User: The target is U6 snRNA-associated Sm-like protein LSm1 from Eucestoda.

Target sequence: MQSSNDDGQGFLNLPGSASLLNDLGKCLLVKLRGHKCYIGYLRAVDQFGNIVLSEAVERIFVGNKYADVSQGIVLVRGENISLIGELRSDYVVSSSFERVPEEEIFRLQAEFVAERREAHKRRMEILASRGIPWLEQDFMDDM

Starting minibinder: PTKEEKIALAILRGYREFRARIDANPKVKEMPQTVTITHDGKPIEVKFKDIIDEDDIVHVPNLN

Reply: Every structure here, and every gain, loss or lack of change in binding, is computed rather than measured.

User: Is complex formation favoured or disfavoured by the binder edits Leu12→Phe/Asp53→Glu?

Reply: Disfavoured, the predictions say. Helix residue Leu12 originally nestles among the target's Ala44, Val45, Asp46, Asn50, Val52 and Leu75, while Asp53 has no steady contact. The mutant has no reliable pose, so crowding by phenylalanine is only a possibility.

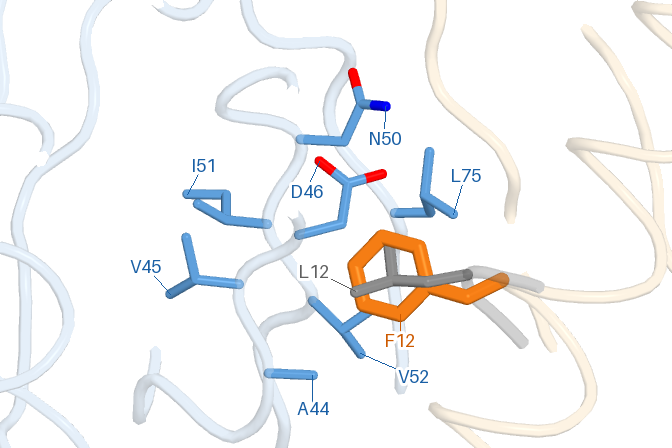
Leu12→Phe near target Ala44, Val52 and Leu75, with the old side chain gray, the new one orange and target residues blue. In every panel, a dashed line is a polar contact in that particular model; a bond that most other predictions lack is treated as absent in the text.

User: Does Leu9→Met/Arg19→Phe do anything to binding?

Reply: Yes, it is predicted to weaken it. Leu9 rests on the target's Ala44, and Arg19 lies near the target's like-charged Arg77. Removing that repulsion might seem helpful, but the mutant cannot be placed confidently, leaving the loss unexplained.

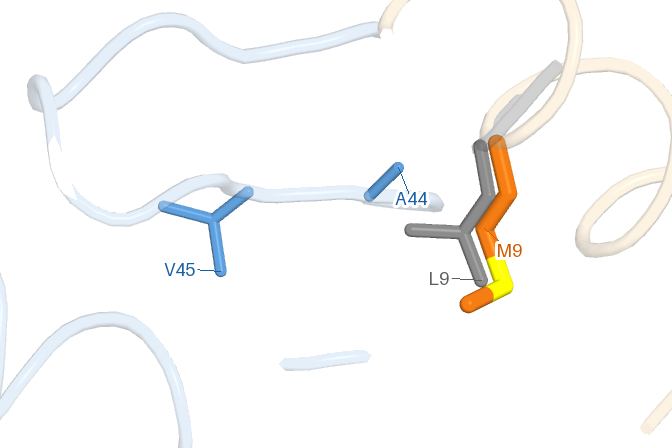
Leu9→Met beside target Ala44 and Val45.

User: How does Ala8→Met/Asp53→Tyr alter the interaction?

Reply: The modelled interaction is diminished. Small Ala8 fits against the target's Arg43, Ala44 and Val52. Both edits add bulk, but without a dependable pose neither can be singled out.

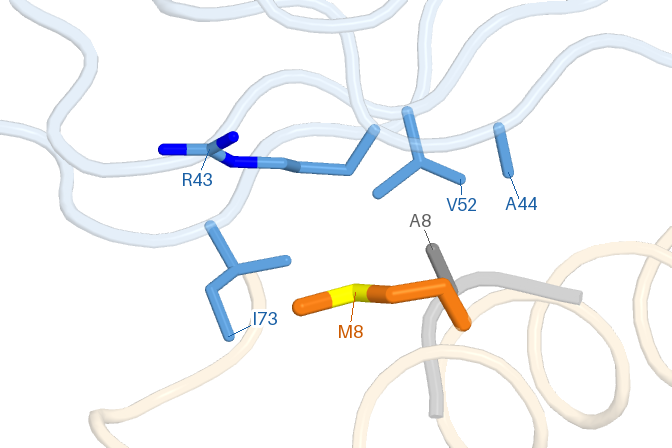
Ala8→Met beside target Arg43, Ala44 and Val52.

User: What is the impact of Leu9→Val/Asp50→Phe on binding strength?

Reply: Predicted strength increases greatly, and this mutant becomes the current lead. Valine only grazes the target's Ala44, and binder position 50 has no steady contact before or after, so the benefit may be indirect. Elsewhere, Glu4 gains a hydrogen bond to target Ser54, Asp55 meets target Lys36, and Arg19 packs against target Arg77, which loses its hydrogen bond to Tyr15.

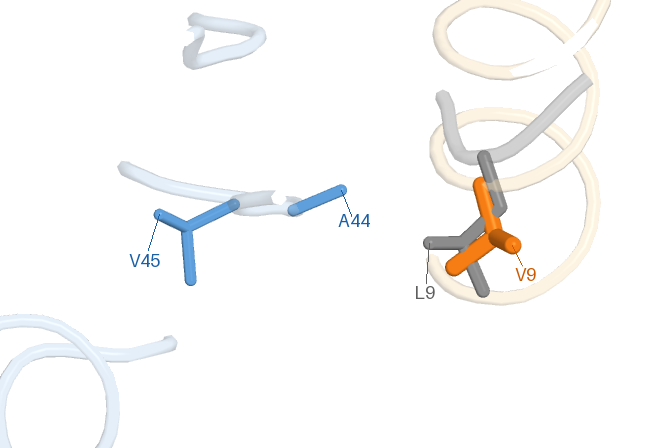
Leu9→Val beside target Ala44 and Val45.

User: True or false: relative to the current lead, Tyr15→Asn/His59→Trp would favour binding.

Reply: False; it is predicted to disfavour binding strongly. Asparagine still touches the target's Leu75, but offers less nonpolar surface than tyrosine. Tryptophan loses the contact His59 makes with target Val74, and neighbouring Ile57 loses Val74 too, suggesting a loosened binder strand.

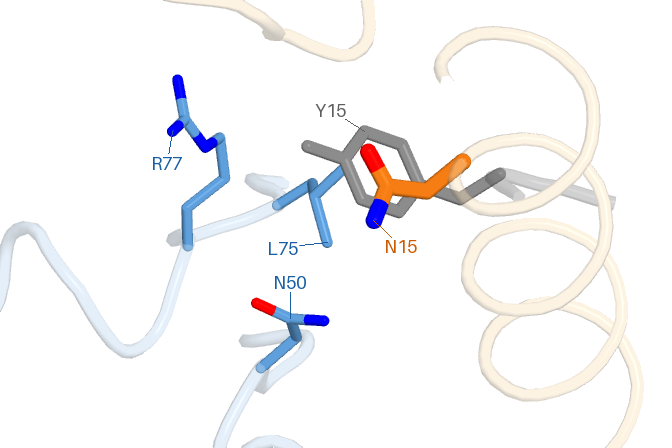
Tyr15→Asn near target Asn50, Leu75 and Arg77.

User: Is complex formation favoured by Arg19→Glu/Ile57→Ala?

Reply: It is strongly disfavoured in the predictions. Glu19 hardly reaches the target's Arg77, despite their opposite charges. Ile57 covers the target's Leu32, Tyr38, Val74 and Val76, whereas alanine keeps only Tyr38, plausibly leaving this hydrophobic patch underfilled.

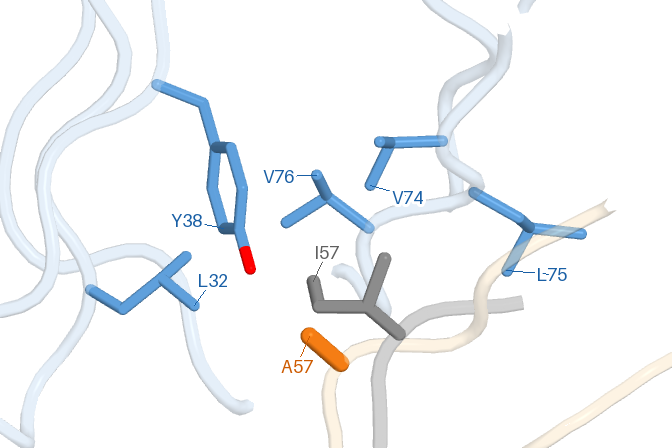
Ile57→Ala beside target Leu32, Tyr38, Val74 and Val76.

User: Does His59→Trp/Asn64→Phe affect binding at all?

Reply: Yes, predicted binding is much weaker. Tryptophan trades the target's Val74 for Gln71, and Phe64 loses asparagine's faint touch on target Ile73. Both Trp59 mutants give up Val74, which suggests the larger ring fits poorly.

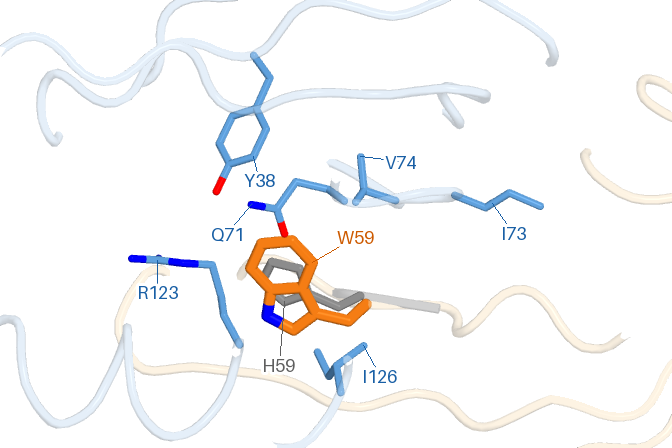
His59→Trp near target Gln71, Ile73 and Val74, with the old binder laid onto the new pose.

User: How does Arg16→Gln/Leu63→Phe alter the interaction?

Reply: The computed interaction is greatly diminished. Both positions keep their target partners, Phe48 and Ile73 respectively, so the local contacts explain little. Further off, the binder's Ile57 slips from target Val74 and Val76, which may contribute.

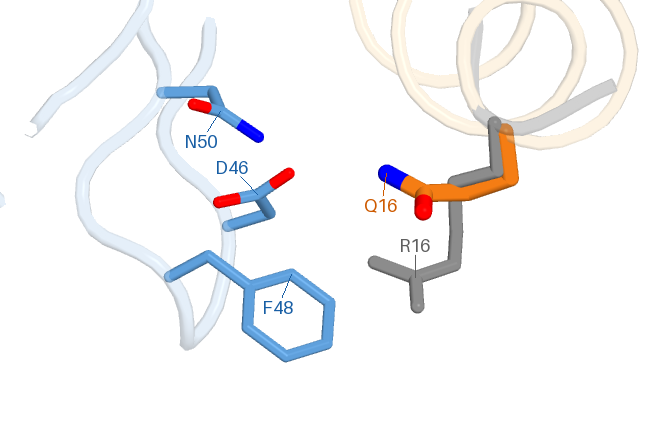
Arg16→Gln near target Asp46, Phe48 and Asn50.

User: What does Ile11→Met/His59→Val do to binding strength?

Reply: Predicted strength decreases sharply. Met11 keeps the target's Val52 and adds Ile73, while Val59 contacts Ile73 instead of Val74. The binder also loses its hydrogen bond to target Ser54 and its packing on target Lys36. Since small valine also gives up Val74, bulk alone seems not to be the issue at position 59.

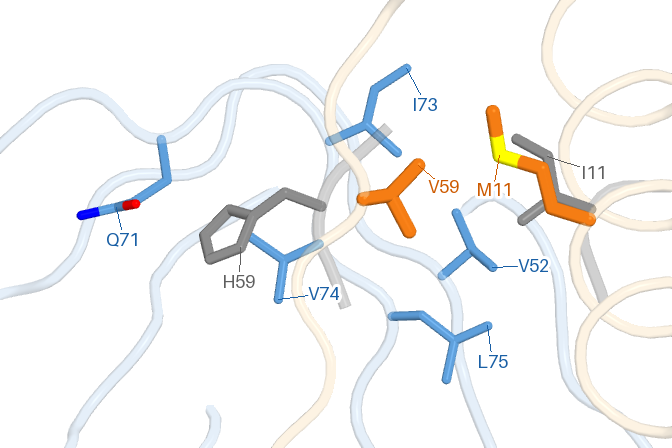
Ile11→Met/His59→Val near target Val52, Ile73 and Val74.

User: True or false: Glu5→Ile/Tyr15→Lys would favour binding.

Reply: False; binding is expected to suffer badly. In the current lead, Glu5 just brushes the target's Arg43, and Tyr15 lies on target Leu75. Lysine would replace a ring with a positive charge near target Arg77, a plausible cost, though the mutant yields no trustworthy pose.

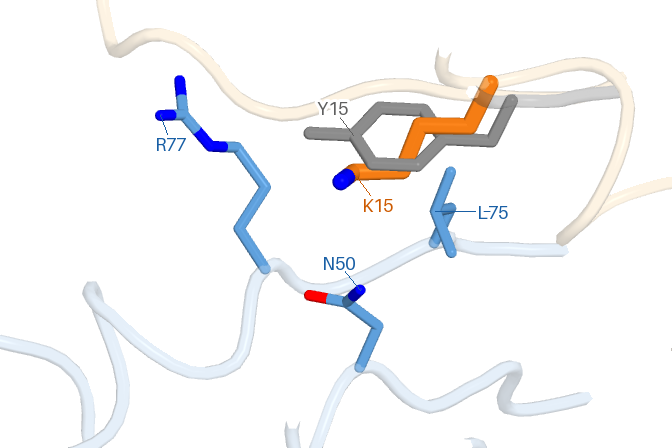
Tyr15→Lys near target Asn50, Leu75 and Arg77.

User: Is complex formation favoured or disfavoured by Ala8→Met/Leu63→Asp?

Reply: Neither; predicted formation is about the same, and the current lead stays. Met8 keeps the target's Arg43 and swaps Val52 for Ile73, which Asp63 releases. Glu4 loses its target contacts, while Ile11 and Phe50 gain target Leu75, perhaps compensating. Methionine can therefore be accommodated at position 8, at least in this setting.

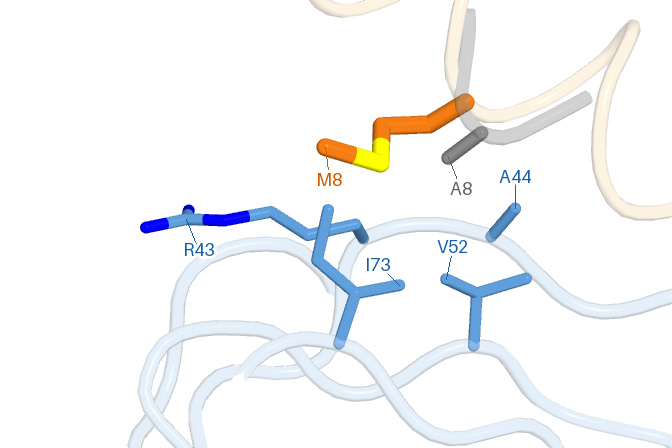
Ala8→Met near target Arg43, Val52 and Ile73.

User: Does Tyr15→Phe/Val60→Ser do anything to binding?

Reply: Yes, it weakens predicted binding greatly. Phe15 keeps the target's Leu75 and adds Arg77. Val60 both packs on target Ile73 and forms a backbone hydrogen bond with it, but serine scarcely touches it. Losing that anchor is a likely cause, although tyrosine's missing hydroxyl may matter too.

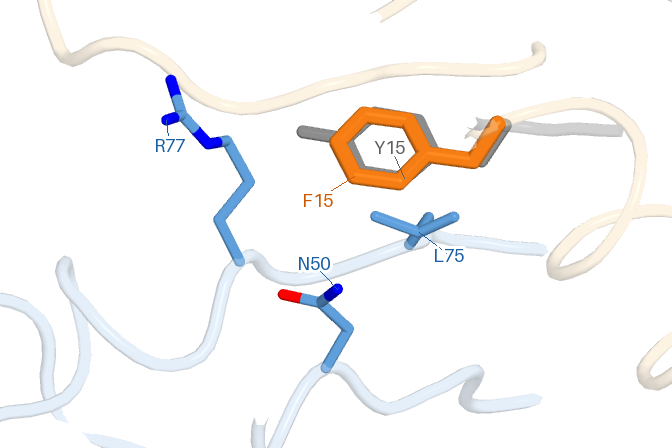
Tyr15→Phe near target Asn50, Leu75 and Arg77.

User: How does Val58→Phe/Asn64→Gln alter the interaction?

Reply: It is diminished in the predictions. Phe58 preserves valine's backbone hydrogen bond and packing with target Leu75, and also reaches target Arg77, which Arg19 stops packing against. Gln64 loses a marginal contact with target Ile73. These changes do not clearly explain the decline.

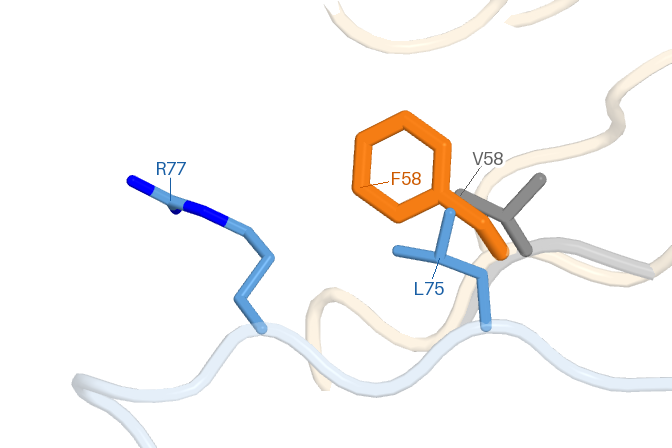
Val58→Phe beside target Leu75 and Arg77.

User: What is the impact of Phe50→Leu/Ile57→Val on binding strength?

Reply: Predicted strength increases, making this the current lead. Val57 keeps the target's Tyr38 and Val74 but gives up Leu32 and Val76, and Leu50, like phenylalanine, has no steady target contact. The contacts do not account for the gain, though valine, unlike alanine, may preserve enough of the hydrophobic packing.

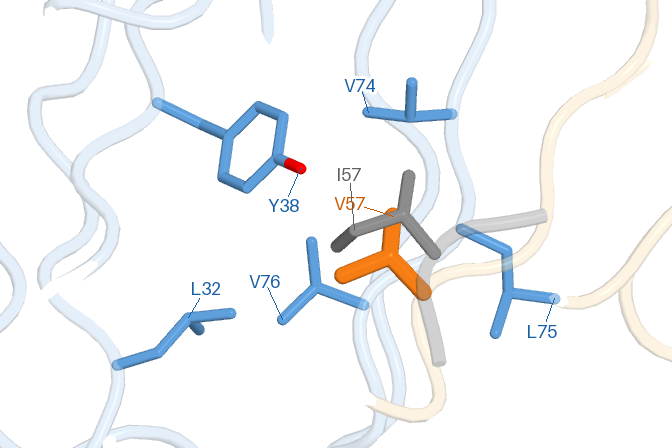
Ile57→Val beside target Leu32, Tyr38, Val74 and Val76.

User: True or false: relative to the current lead, Glu4→Val/Glu5→Leu would favour binding.

Reply: False; predicted binding is essentially unaffected, and the edits are not kept. Glu4's salt bridge to target Arg43 and hydrogen bond to target Ser54 disappear, but both new side chains pack on Arg43. Nonpolar contact may substitute for these polar bonds.

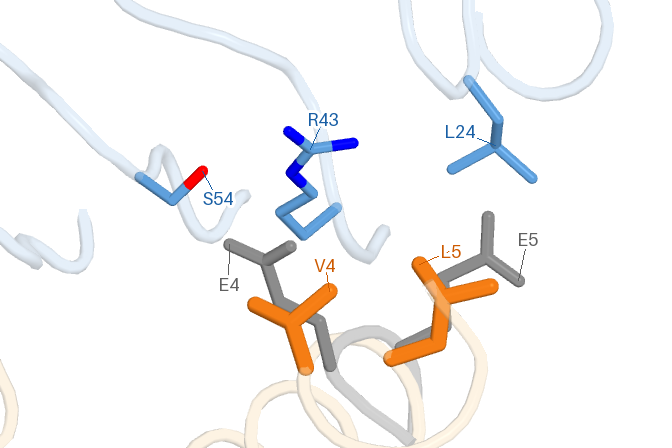
Glu4→Val/Glu5→Leu near target Leu24, Arg43 and Ser54.

User: Is complex formation favoured by Ala8→Gln/Val60→Ser?

Reply: It is predicted to be strongly disfavoured. In the current lead, Ala8 sits against the target's Arg43 and Val52, and Val60 holds target Ile73. No convincing pose emerges for the mutant. Both Ser60 mutants fare very poorly, which casts suspicion on serine without clearing glutamine.

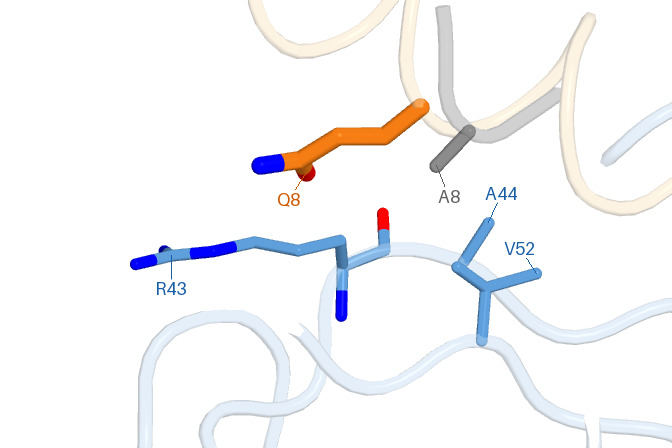
Ala8→Gln near target Arg43, Ala44 and Val52, with the mutant laid onto the earlier design's pose.

User: Does Glu4→Leu/Leu12→Ala do anything to binding?

Reply: Not really; the prediction is neutral, so the current lead stands. Leu4 packs on target Arg43 without glutamate's polar bonds. Ala12 gives up leucine's broad contact, only skimming the target's Asp46, Val52 and Leu75. Tyr15 and Arg16 gain packing on target Asn50 and Phe48 respectively, possibly offsetting this.

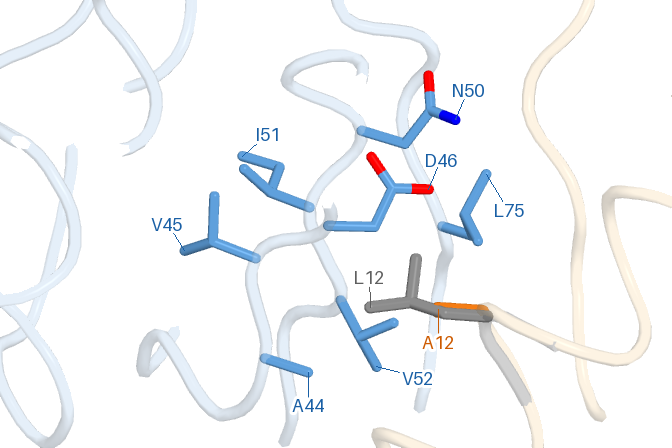
Leu12→Ala near target Asp46, Val52 and Leu75.

User: Which design is best overall?

Reply: The one carrying Leu9→Val/Asp50→Leu/Ile57→Val relative to the start. It has a confidently modelled interface and far better predicted binding.

Final sequence: PTKEEKIAVAILRGYREFRARIDANPKVKEMPQTVTITHDGKPIEVKFKLIIDEDDVVHVPNLN

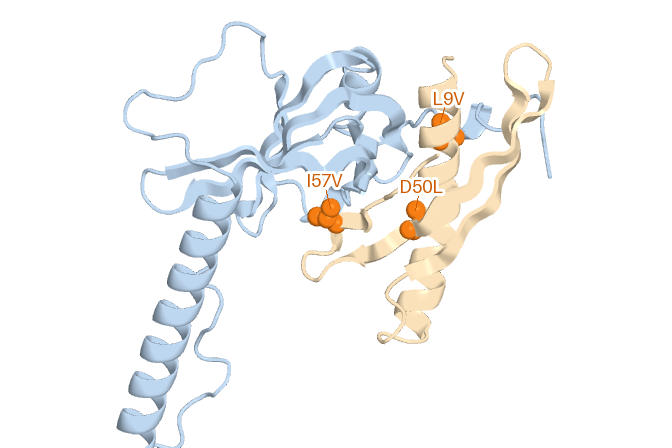
The whole final complex, with the target pale blue, the binder pale orange and side chains that differ from the start as orange spheres.

User: What does this target want from a binder?

Reply: The predictions favour a strand running along the target's Ile73 to Leu75. The binder's Val58 and Val60 supply backbone hydrogen bonds and compact nonpolar packing, while Val57 covers target Tyr38 and Val74. Around them, the binder's Asp53 and Asp55 form salt bridges with target Lys36, and Asp56 with target Arg77.

On the binder's helix, they favour Tyr15 against target Leu75, with Ala8, Ile11 and Leu12 around target Val52. Leu12 can shrink and Glu4 can turn nonpolar with little predicted cost. The best design also has valine at binder position 9 and leucine at 50, though neither shows why it might help.

The changes to avoid in the binder are serine at 60, alanine at 57, phenylalanine at 12 or 58, and replacing Tyr15 or His59. Every mutant pairs two edits, so these preferences for individual positions remain inferences.